# Nanobody mutations against a DUF3024 domain-containing protein

The starting design is a nanobody (VHH) that meets its target, a DUF3024 domain-containing protein from Oceanospirillales, with all three CDR loops and part of its framework. Every structure and effect on binding here is computed rather than measured.

Target sequence: MDKKISANPALLSLSEVASDAHLRIQQDFADINPVIGVMQGMRRMGIPADVMSIDCLQTRKRILIVLHDEHPGLIQYQYTFIDQDPGDDYQAVKNTDFNADVLYHWISEYFMK

Starting design: QVQLQESGGGLVQPGGSLRLSCAASGFPLGHFYMSWVRQAPGEGREWVSTIRWRDGTTYYADSVEGRFTIARDNVKNTLYLLMDSLKSDDTAVYYCARISWYGSPDGYHYWGQGTQVTVSS

The two are predicted to dock like this:
Amino acid sequence: MDKKISANPALLSLSEVASDAHLRIQQDFADINPVIGVMQGMRRMGIPADVMSIDCLQTRKRILIVLHDEHPGLIQYQYTFIDQDPGDDYQAVKNTDFNADVLYHWISEYFMK
Amino acid sequence: QVQLQESGGGLVQPGGSLRLSCAASGFPLGHFYMSWVRQAPGEGREWVSTIRWRDGTTYYADSVEGRFTIARDNVKNTLYLLMDSLKSDDTAVYYCARISWYGSPDGYHYWGQGTQVTVSS
């Protein structure tokens, strides 16, 4: 089966939000430079989801963000670590409540703690 | 530590059936995805089927949909692949794997040792 990675409006919107939050984090925090990755390999394994990771390489902390097709309009996320399997503690926010301010807050609180 | 052990492979004629098992230990039941992946001699790995452990939601590659069934037993912590209407193209080593949501290039972090399935007349 060919699991093509398609353009997804929700993923594009998330990417824009992530770019905006990243710029603001760089302006406000000299020692934080989050690494943002998009993981599209889940669809090759039959999982109907796109995943974004936001990583602090110094502390190995990761914010894992999941856009699952079965839950449109929700952004699921988890605070975890780069070299650790994610746990069961997914939280969710509505897409309409999600923006660069919200993501900035997640990054600054989790990576600075 | 996580351990995965496949069994149930063997030699079967075209049109035959097999049931593969994967005993999992070293991690609790949860929200993990588990997969069957196969590799024929000289070929890359090919995804076969995936199940979401917590609720049993299943996904299949087009090449096996309608012929293979993935299932789980929460009590035994065991994954199954029921293979019907087997064809020579299904000949491969079959692996079970746990899917990781973090930075692995292939998305799998734990692999079993594999079990050989051979379909020949």
């Amino acid at each position: 089966m060919d699991k093509k990675i398609s353009a997804n409006p929700a993923l594009l919107s998330l990417s824009e939000v992530a770019s905006d939050a990243h710029l603001r984090i760089q302006q406000d925090f000299a020692d934080i430079n989050p690494v943002i990755g998009v993981m599209q390999g889940m669809r090759r394994m039959g999982i109907p989801a796109d995943v974004m990771s936001i990583d602090c390489l110094q502390t190995r902390k990761r914010i894992l963000i999941v856009l699952h097709d079965e839950h449109p309009g929700l952004i699921q996320y988890q605070y975890t670590f780069i070299d650790q399997d994610p746990g069961d503690d997914y939280q969710a926010v509505k897409n309409t409540d999600f923006n660069a301010d919200v993501l900035y807050h997640w990054i600054s609180e989790y990576f600075m703690k | 530590q996580v351990q995965l052990q496949e069994s149930g492979g063997g030699l079967v004629q075209p049109g035959g059936s097999l049931r593969l098992s994967c005993a999992a230990s070293g991690f609790p039941l949860g929200h993990f995805y588990m997969s069957w992946v196969r590799q024929a001699p000289g070929e890359g790995r090919e995804w076969v089927s995936t199940i979401r452990w917590r609720d049993g939601t299943t996904y299949y590659a087009d090449s096996v949909e309608g012929r293979f069934t993935i299932a789980r037993d929460n009590v035994k912590n065991t994954l199954y692949l029921l293979m019907d209407s087997l064809k020579s193209d299904d000949t491969a080593v079959y692996y079970c794997a746990r899917i990781s949501w973090y930075g692995s290039p292939d998305g799998y972090h734990y692999w079993g040792q594999g079990t050989q399935v051979t379909v020949s007349s």

Numbering is sequential along each chain, not by an antibody scheme. The binder's Tyr33, Trp47, Ile99, Trp101 and Tyr108 cover a hydrophobic patch around target Met42, Met45 and Ile47. In CDR2, Arg52 and Tyr59 engage target Glu70, while in CDR3, Arg98 and Tyr102 meet the target's acidic loop around Asp85. Each trial mutates the best design so far, called the incumbent.

## Trial 1: Y33V, I99S, W101V

These mutations shrink three binder side chains. Tyr33 rests on target Ile47, Ile99 on target Met42 and Met45, and Trp101 on target Met42, Val51, Leu64 and Pro86. Given all three, binding is expected to diminish, so the starting design stays. The variant cannot be placed reliably, plausibly because so much hydrophobic surface is gone.

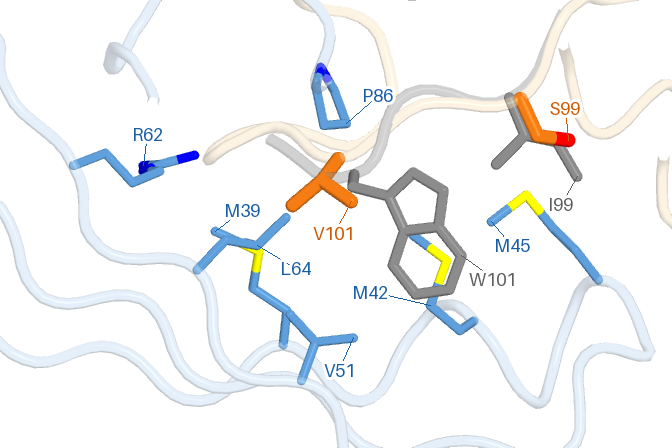
W101V and I99S, overlaid on the earlier pose near target Met42, Met45 and Pro86, with old side chains gray, new ones orange and target residues blue. These views use one predicted model apiece and draw its polar contacts as dashes; the discussion ignores those that don't recur across predictions.

## Trial 2: T50L, R98V

Binder Thr50 hydrogen-bonds to the backbone of target Met45 and touches target Ile47, while Arg98 forms a salt bridge with target Asp85. Applied together, the mutations are predicted to be detrimental and are dropped. No dependable pose emerges. Neither aliphatic replacement can make its predecessor's polar bond, which may explain the loss.

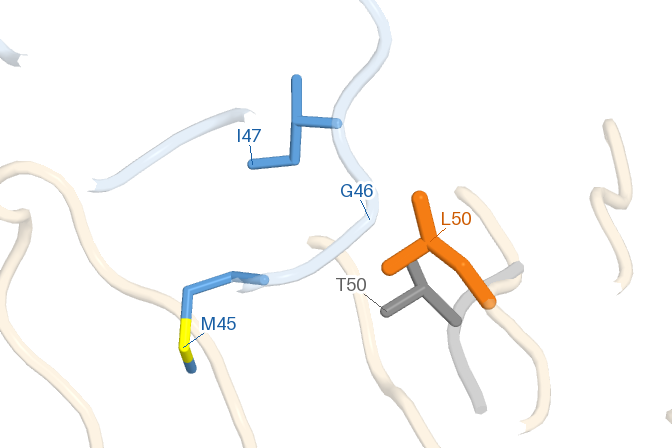
T50L beside target Met45, Gly46 and Ile47.

## Trial 3: W101M, Y102K, H109D

In the binder, Trp101 covers target Met42, Val51, Leu64 and Pro86, Tyr102 lies along target Asp83 to Asp85, and His109 has no lasting contact. The computed verdict is favorable, and this variant becomes the incumbent.

Met101 retains target Met42 and Pro86. Lys102 follows the same acidic loop and adds a salt bridge to target Asp85, although Asp109 brings a like charge near that residue. A cation probably suits this loop, but the three effects cannot be separated.

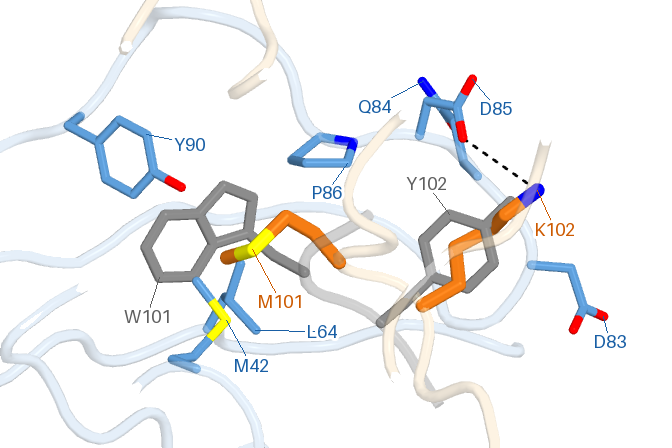
W101M and Y102K with target Met42, Leu64 and Asp83 to Pro86.

## Trial 4: R54H, Y59R, Y108N

Binder Arg54 grazes target Asp88, Tyr59 lies against target Gly46 and Pro48, and Tyr108 against target Met45. The variant is predicted to associate less readily than the incumbent and is set aside. Arg59 pairs with target Glu70, but His54 and Asn108 find no stable partner, and the pose shifts. The new salt bridge apparently does not repay the lost aromatic packing.

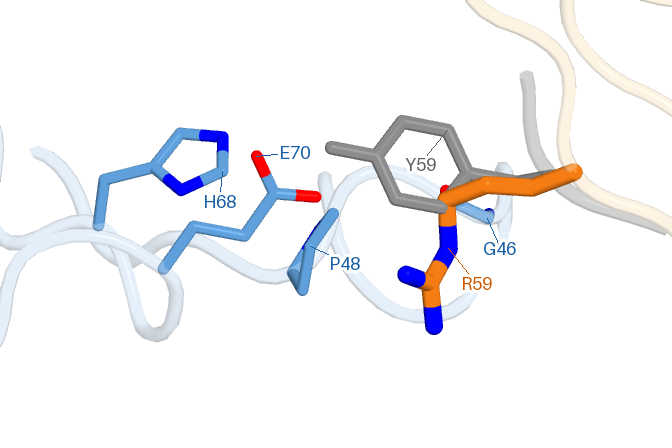
Y59R near target Gly46, Pro48 and Glu70.

## Trial 5: M101L, K102Y

Binder Met101 touches target Met42 and Pro86, and Lys102 runs along the acidic loop, pairing with target Asp85. Carrying both mutations, the binder is modelled to bind worse than the incumbent, which stays. Leu101 keeps the same partners, while Tyr102 hydrogen-bonds to the backbone of target Gln84 but cannot form the salt bridge. Lost charge is a plausible cause, though leucine's branching may also matter.

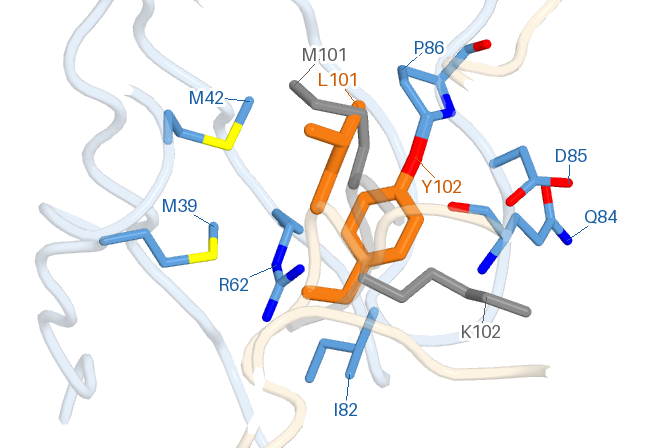
K102Y and M101L with target Met42, Gln84, Asp85 and Pro86.

## Trial 6: H31R, W53P

Binder His31 sits against target Gly87 and Asp88, while Trp53 has no persistent contact. Given these mutations, binding is expected to improve, and both are carried forward. Neither new residue holds on to the target, but binder Arg52 gains a salt bridge and Tyr59 a hydrogen bond, both with target Glu70. The benefit looks indirect, perhaps through a change in CDR2's shape.

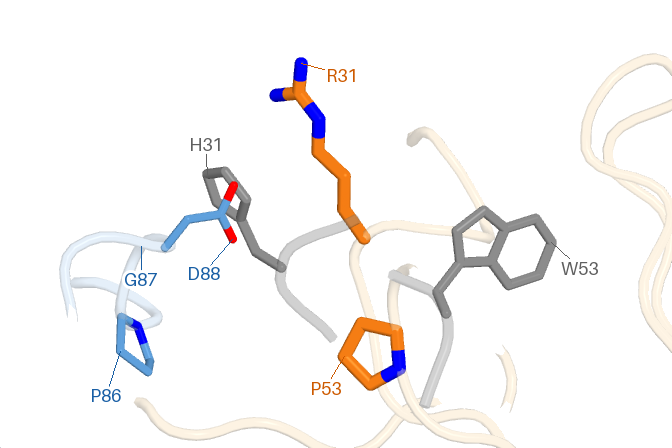
H31R and W53P, with target Pro86, Gly87 and Asp88.

## Trial 7: D106A

Binder Asp106 only brushes target Gly41, Met42 and Met45. Applied alone, D106A is predicted to be strongly beneficial, and it joins the incumbent.

Ala106 nestles against target Met39, and its backbone hydrogen-bonds to that of target Gln40. Binder Pro105 now touches that glutamine too, and Met101 reaches target Val51. A carboxylate is costly to strip of water among methionines, so a small nonpolar residue probably lets CDR3 settle closer.

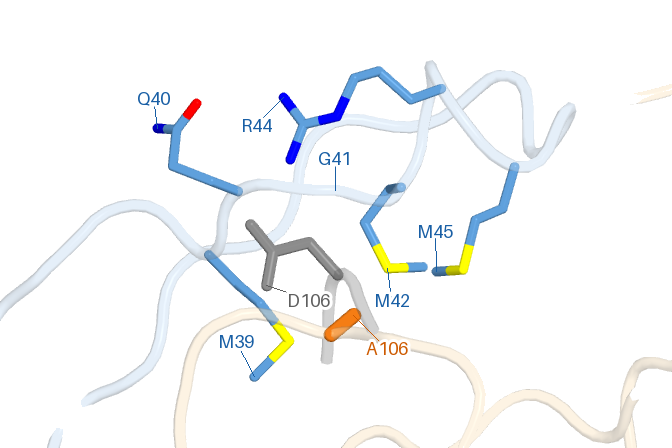
D106A beside target Met39, Gln40, Met42 and Met45.

## Trial 8: I99V, M101L, G103S

Binder Ile99 contacts target Met45 and Ile47, and Met101 contacts target Met39, Met42, Val51 and Pro86. The backbone of Gly103 bonds to target Arg62 and Ile82. The computed call is strongly unfavorable, and the incumbent stands.

Val99 keeps its partners, but Leu101 loses target Val51 and its backbone bonds to target Arg62 and Asp85. Ser103 loses the glycine's bonds. The loop may depend on methionine's reach, glycine's flexibility or both.

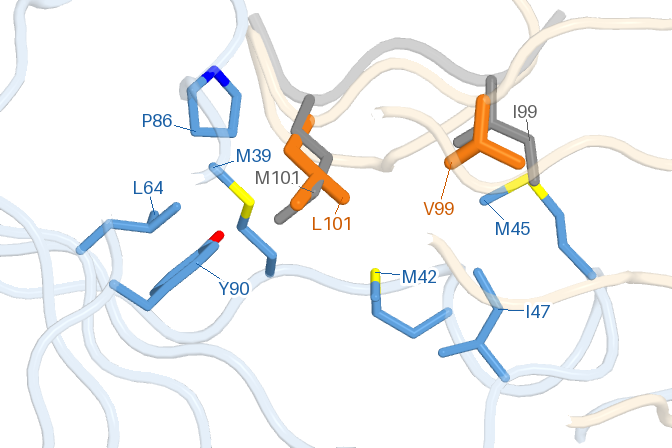
M101L and I99V among target Met39, Met42, Met45, Ile47 and Pro86.

## Trial 9: M101F, K102Y, A106D

Binder Met101 occupies the hydrophobic patch, Lys102 lines the acidic loop, and Ala106 meets target Met39 and Gln40. This variant is predicted to associate far less readily and is discarded. Phe101 lacks the contact with target Val51, Tyr102 keeps only target Asp83, and Asp106 merely skims target Met45. Reversing trial 7 probably contributes, though the other mutations may add to the cost.

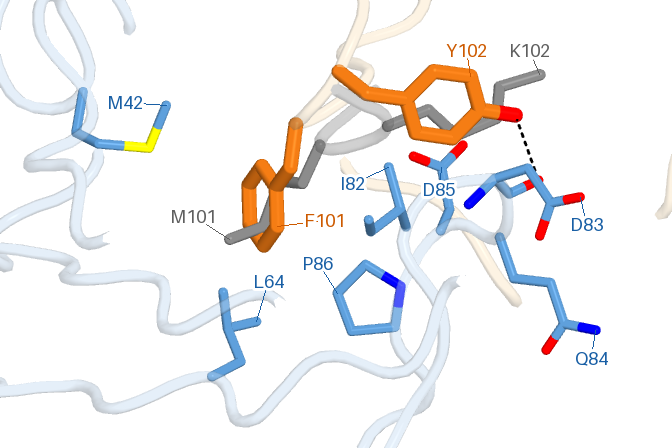
M101F and K102Y near target Met42, Leu64, Asp83 and Pro86.

## Trial 10: I99W

Binder Ile99 rests on target Met45 and Ile47. Carrying I99W, the binder is expected to bind far worse, so isoleucine stays. Trp99 trades target Ile47 for Gly41, while binder Tyr59 loses target Glu70 and Met101 loses target Met39. The indole seems too bulky here, disturbing both CDR2 and CDR3.

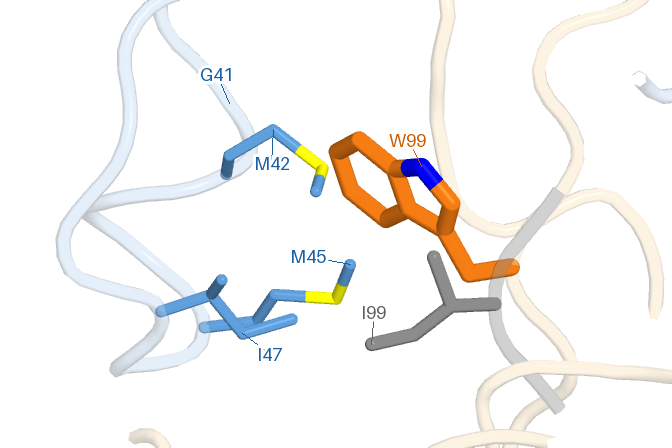
I99W with target Gly41, Met42, Met45 and Ile47.

## Trial 11: S35G, K102N, S104G

Binder Ser35 and Ser104 lightly touch target Met45 and Met39, respectively, and Lys102 follows target Asp83 to Asp85. Given these mutations, much diminished binding is expected, and none is kept. Asn102 hydrogen-bonds to target Arg62 and the backbones of target Phe81 and Gln84, but neither glycine holds a contact, and binder Met101 loses target Met39 and Arg62. The new bonds seem not to offset lost charge and packing.

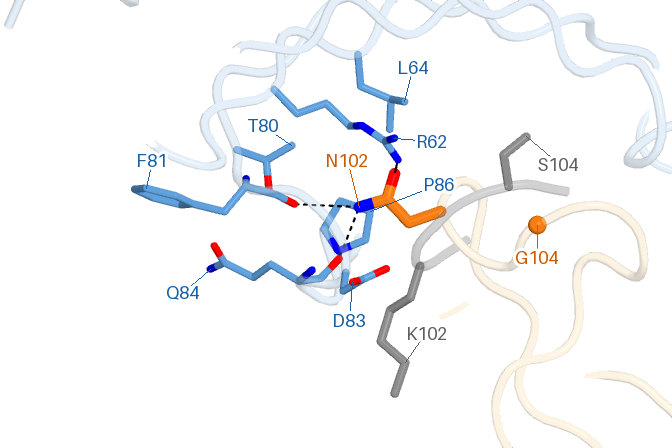
K102N and S104G near target Arg62, Phe81 and Gln84.

## Trial 12: G103Y, Y108W

Binder Gly103 bonds through its backbone to target Arg62 and Ile82, and Tyr108 leans on target Met45. Applied to the incumbent, the pair is predicted to be detrimental and is dropped. Trp108 preserves the methionine contact, whereas Tyr103 exchanges its backbone bonds for contact with target Asp83. As in trial 8, a side chain at 103 may distort the loop.

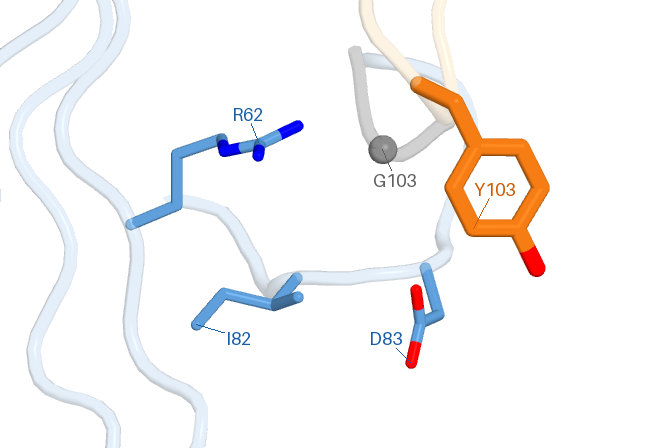
G103Y beside target Arg62, Ile82 and Asp83.

## Trial 13: Y33F, Y59N, S100L

Binder Tyr33 touches target Ile47, Tyr59 touches target Pro48 and hydrogen-bonds to target Glu70, and Ser100 hydrogen-bonds to target Asp85. The prediction is strongly unfavorable, leaving the incumbent unchanged. Without a trustworthy pose the cause is uncertain, but hydroxyls that served target carboxylates are gone.

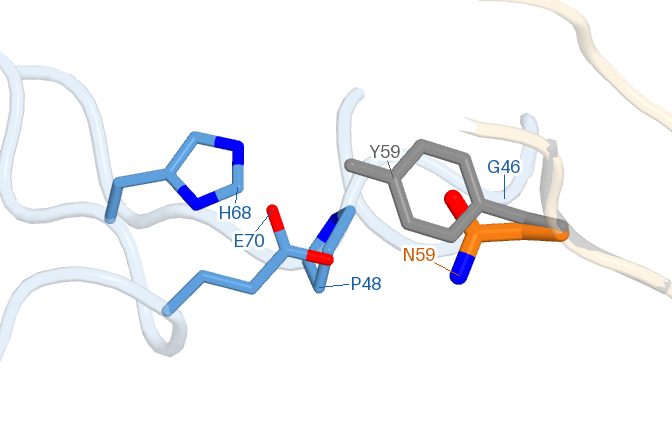
Y59N, overlaid on the earlier pose near target Pro48, His68 and Glu70.

## Trial 14: G107L

Binder Gly107 makes only glancing contact with target Met45. The G107L variant is modelled to associate far less readily, so glycine remains. Leu107 reaches target Pro86, but binder Phe32 leaves target Asp85, Tyr59 no longer lies against target Glu70, and Met101 loses its backbone bond to target Arg62. Making room for leucine probably unseats the binder.

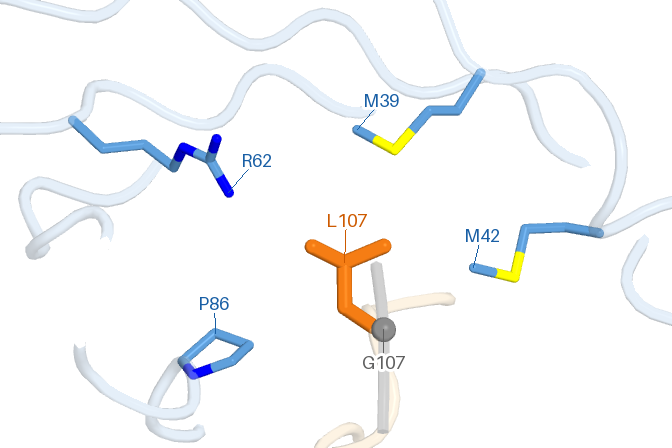
G107L near target Met39, Met42, Arg62 and Pro86, with the old binder overlaid on the new pose.

## Trial 15: A106Y

Binder Ala106 touches target Met39 and pairs backbones with target Gln40. Carrying A106Y, the binder is predicted to bind far worse, and alanine is retained. Tyr106 contacts target Met39, Met42 and Arg62, but the backbone pairing disappears, and binder Met101 loses target Met39, Val51 and Arg62. The ring appears to compete with Met101 for the same surface.

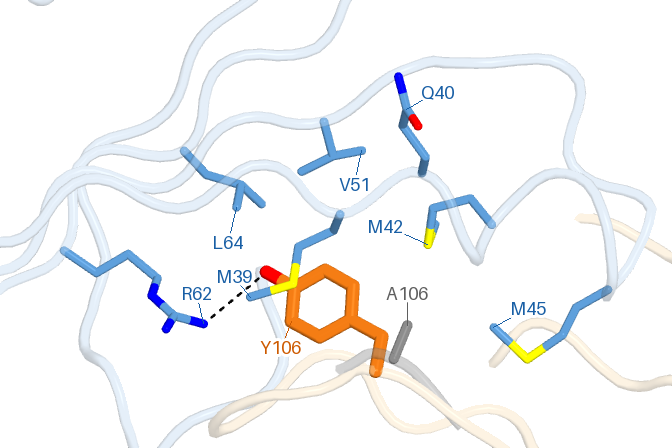
A106Y among target Met39, Gln40, Met42, Val51 and Arg62.

## Trial 16: T57R, S100H, Y108V

Binder Thr57 grazes target Glu70, Ser100 hydrogen-bonds to target Asp85, and Tyr108 rests on target Met45. Given these mutations, binding is expected to fall sharply, and the incumbent holds. Arg57 forms a salt bridge with the glutamate and Val108 still meets the methionine, but His100 loses the hydrogen bond and binder Ile99 leaves target Ile47. An added ion pair apparently cannot rescue a poorer CDR3 fit.

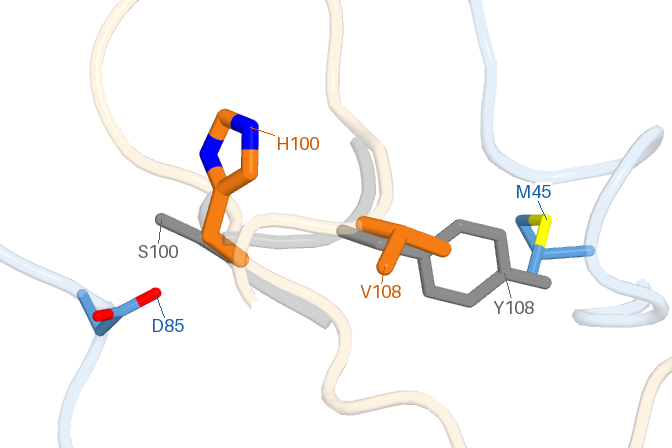
Y108V and S100H with target Met45 and Asp85.

## Trial 17: P28I, T57S, K102Y

Binder Pro28 has no regular partner, Thr57 brushes target Glu70, and Lys102 lines target Asp83 to Asp85. Applied together, the mutations are predicted to be highly detrimental and are discarded. The pose is too uncertain for contacts to explain this, although removing the lysine again accompanies a loss.

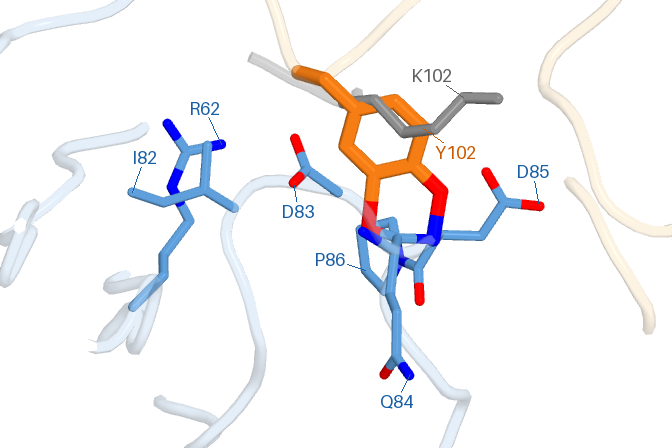
K102Y with target Arg62 and Ile82 to Pro86.

## Trial 18: K102Y, S104T

Binder Lys102 lies along the acidic loop, and Ser104 just reaches target Met39. The computed verdict is strongly unfavorable, so neither mutation is kept. Tyr102 only skims target Pro86, and Thr104 target Arg62. Binder Met101 loses target Met39 and its backbone bonds, suggesting that the disturbance spreads along CDR3.

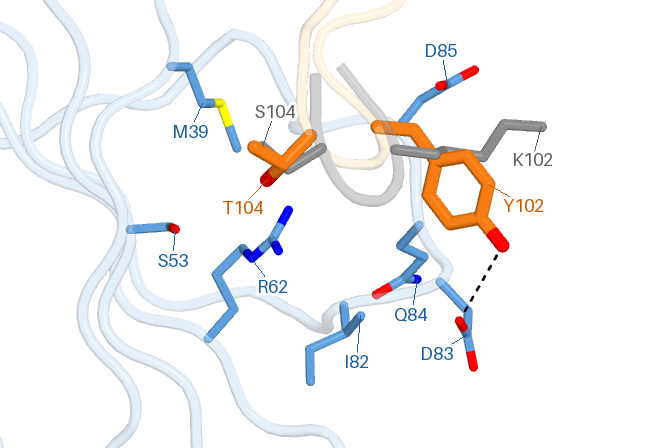
K102Y and S104T near target Met39, Arg62 and Asp83 to Asp85.

## Trial 19: K102Y, A106S

Binder Lys102 contacts target Asp83 to Asp85, and Ala106 contacts target Met39 and Gln40. Carrying both mutations, the binder is predicted to bind far worse than the incumbent, which stays. No reliable pose is available to show why. Lost charge and a hydroxyl beside the methionine patch are both possible causes.

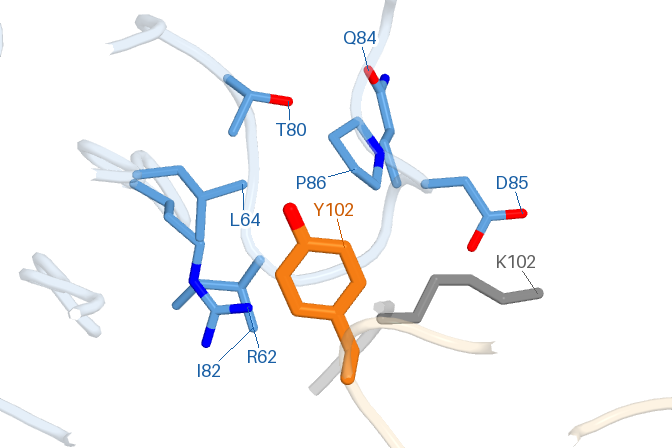
K102Y near target Arg62, Ile82, Gln84 and Asp85.

## The final design

The best design overall comes from trial 7 and carries H31R, W53P, W101M, Y102K, D106A and H109D. It is predicted to bind far better than the starting design, with a confidently modelled interface.

Final sequence: QVQLQESGGGLVQPGGSLRLSCAASGFPLGRFYMSWVRQAPGEGREWVSTIRPRDGTTYYADSVEGRFTIARDNVKNTLYLLMDSLKSDDTAVYYCARISMKGSPAGYDYWGQGTQVTVSS

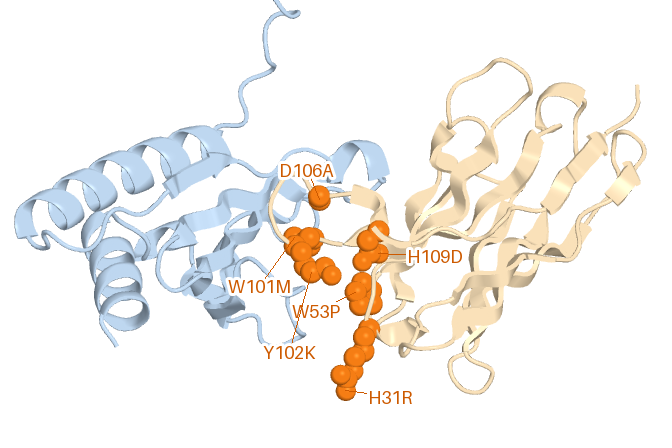
The whole final complex, with the target pale blue, the binder pale orange and side chains that differ from the start as orange spheres.

## What this target wants from a binder

The predictions favor a CDR3 that lies close against target Met39, Met42 and Met45, with isoleucine at binder position 99, flexible methionine at 101 and tyrosine at 108. The clearest preference is for small, nonpolar alanine at 106, which beats both aspartate and tyrosine in single mutations.

Along the target's acidic loop, they favor a small hydrogen-bond donor at binder position 100, lysine at 102 and glycine at 103, though these positions change only alongside others. Outside CDR3, binder Tyr33, Trp47 and Thr50 hold target Met45 to Ile47, while Arg52 and Tyr59 offer a charge and a hydroxyl to target Glu70.

The predictions disfavor added bulk at binder positions 99, 106 and 107, a negative charge at 106, and every tested combination that removes Lys102 or Gly103. In these models, new salt bridges at the edge of the interface do not make up for disturbing CDR3's packing and backbone hydrogen bonds.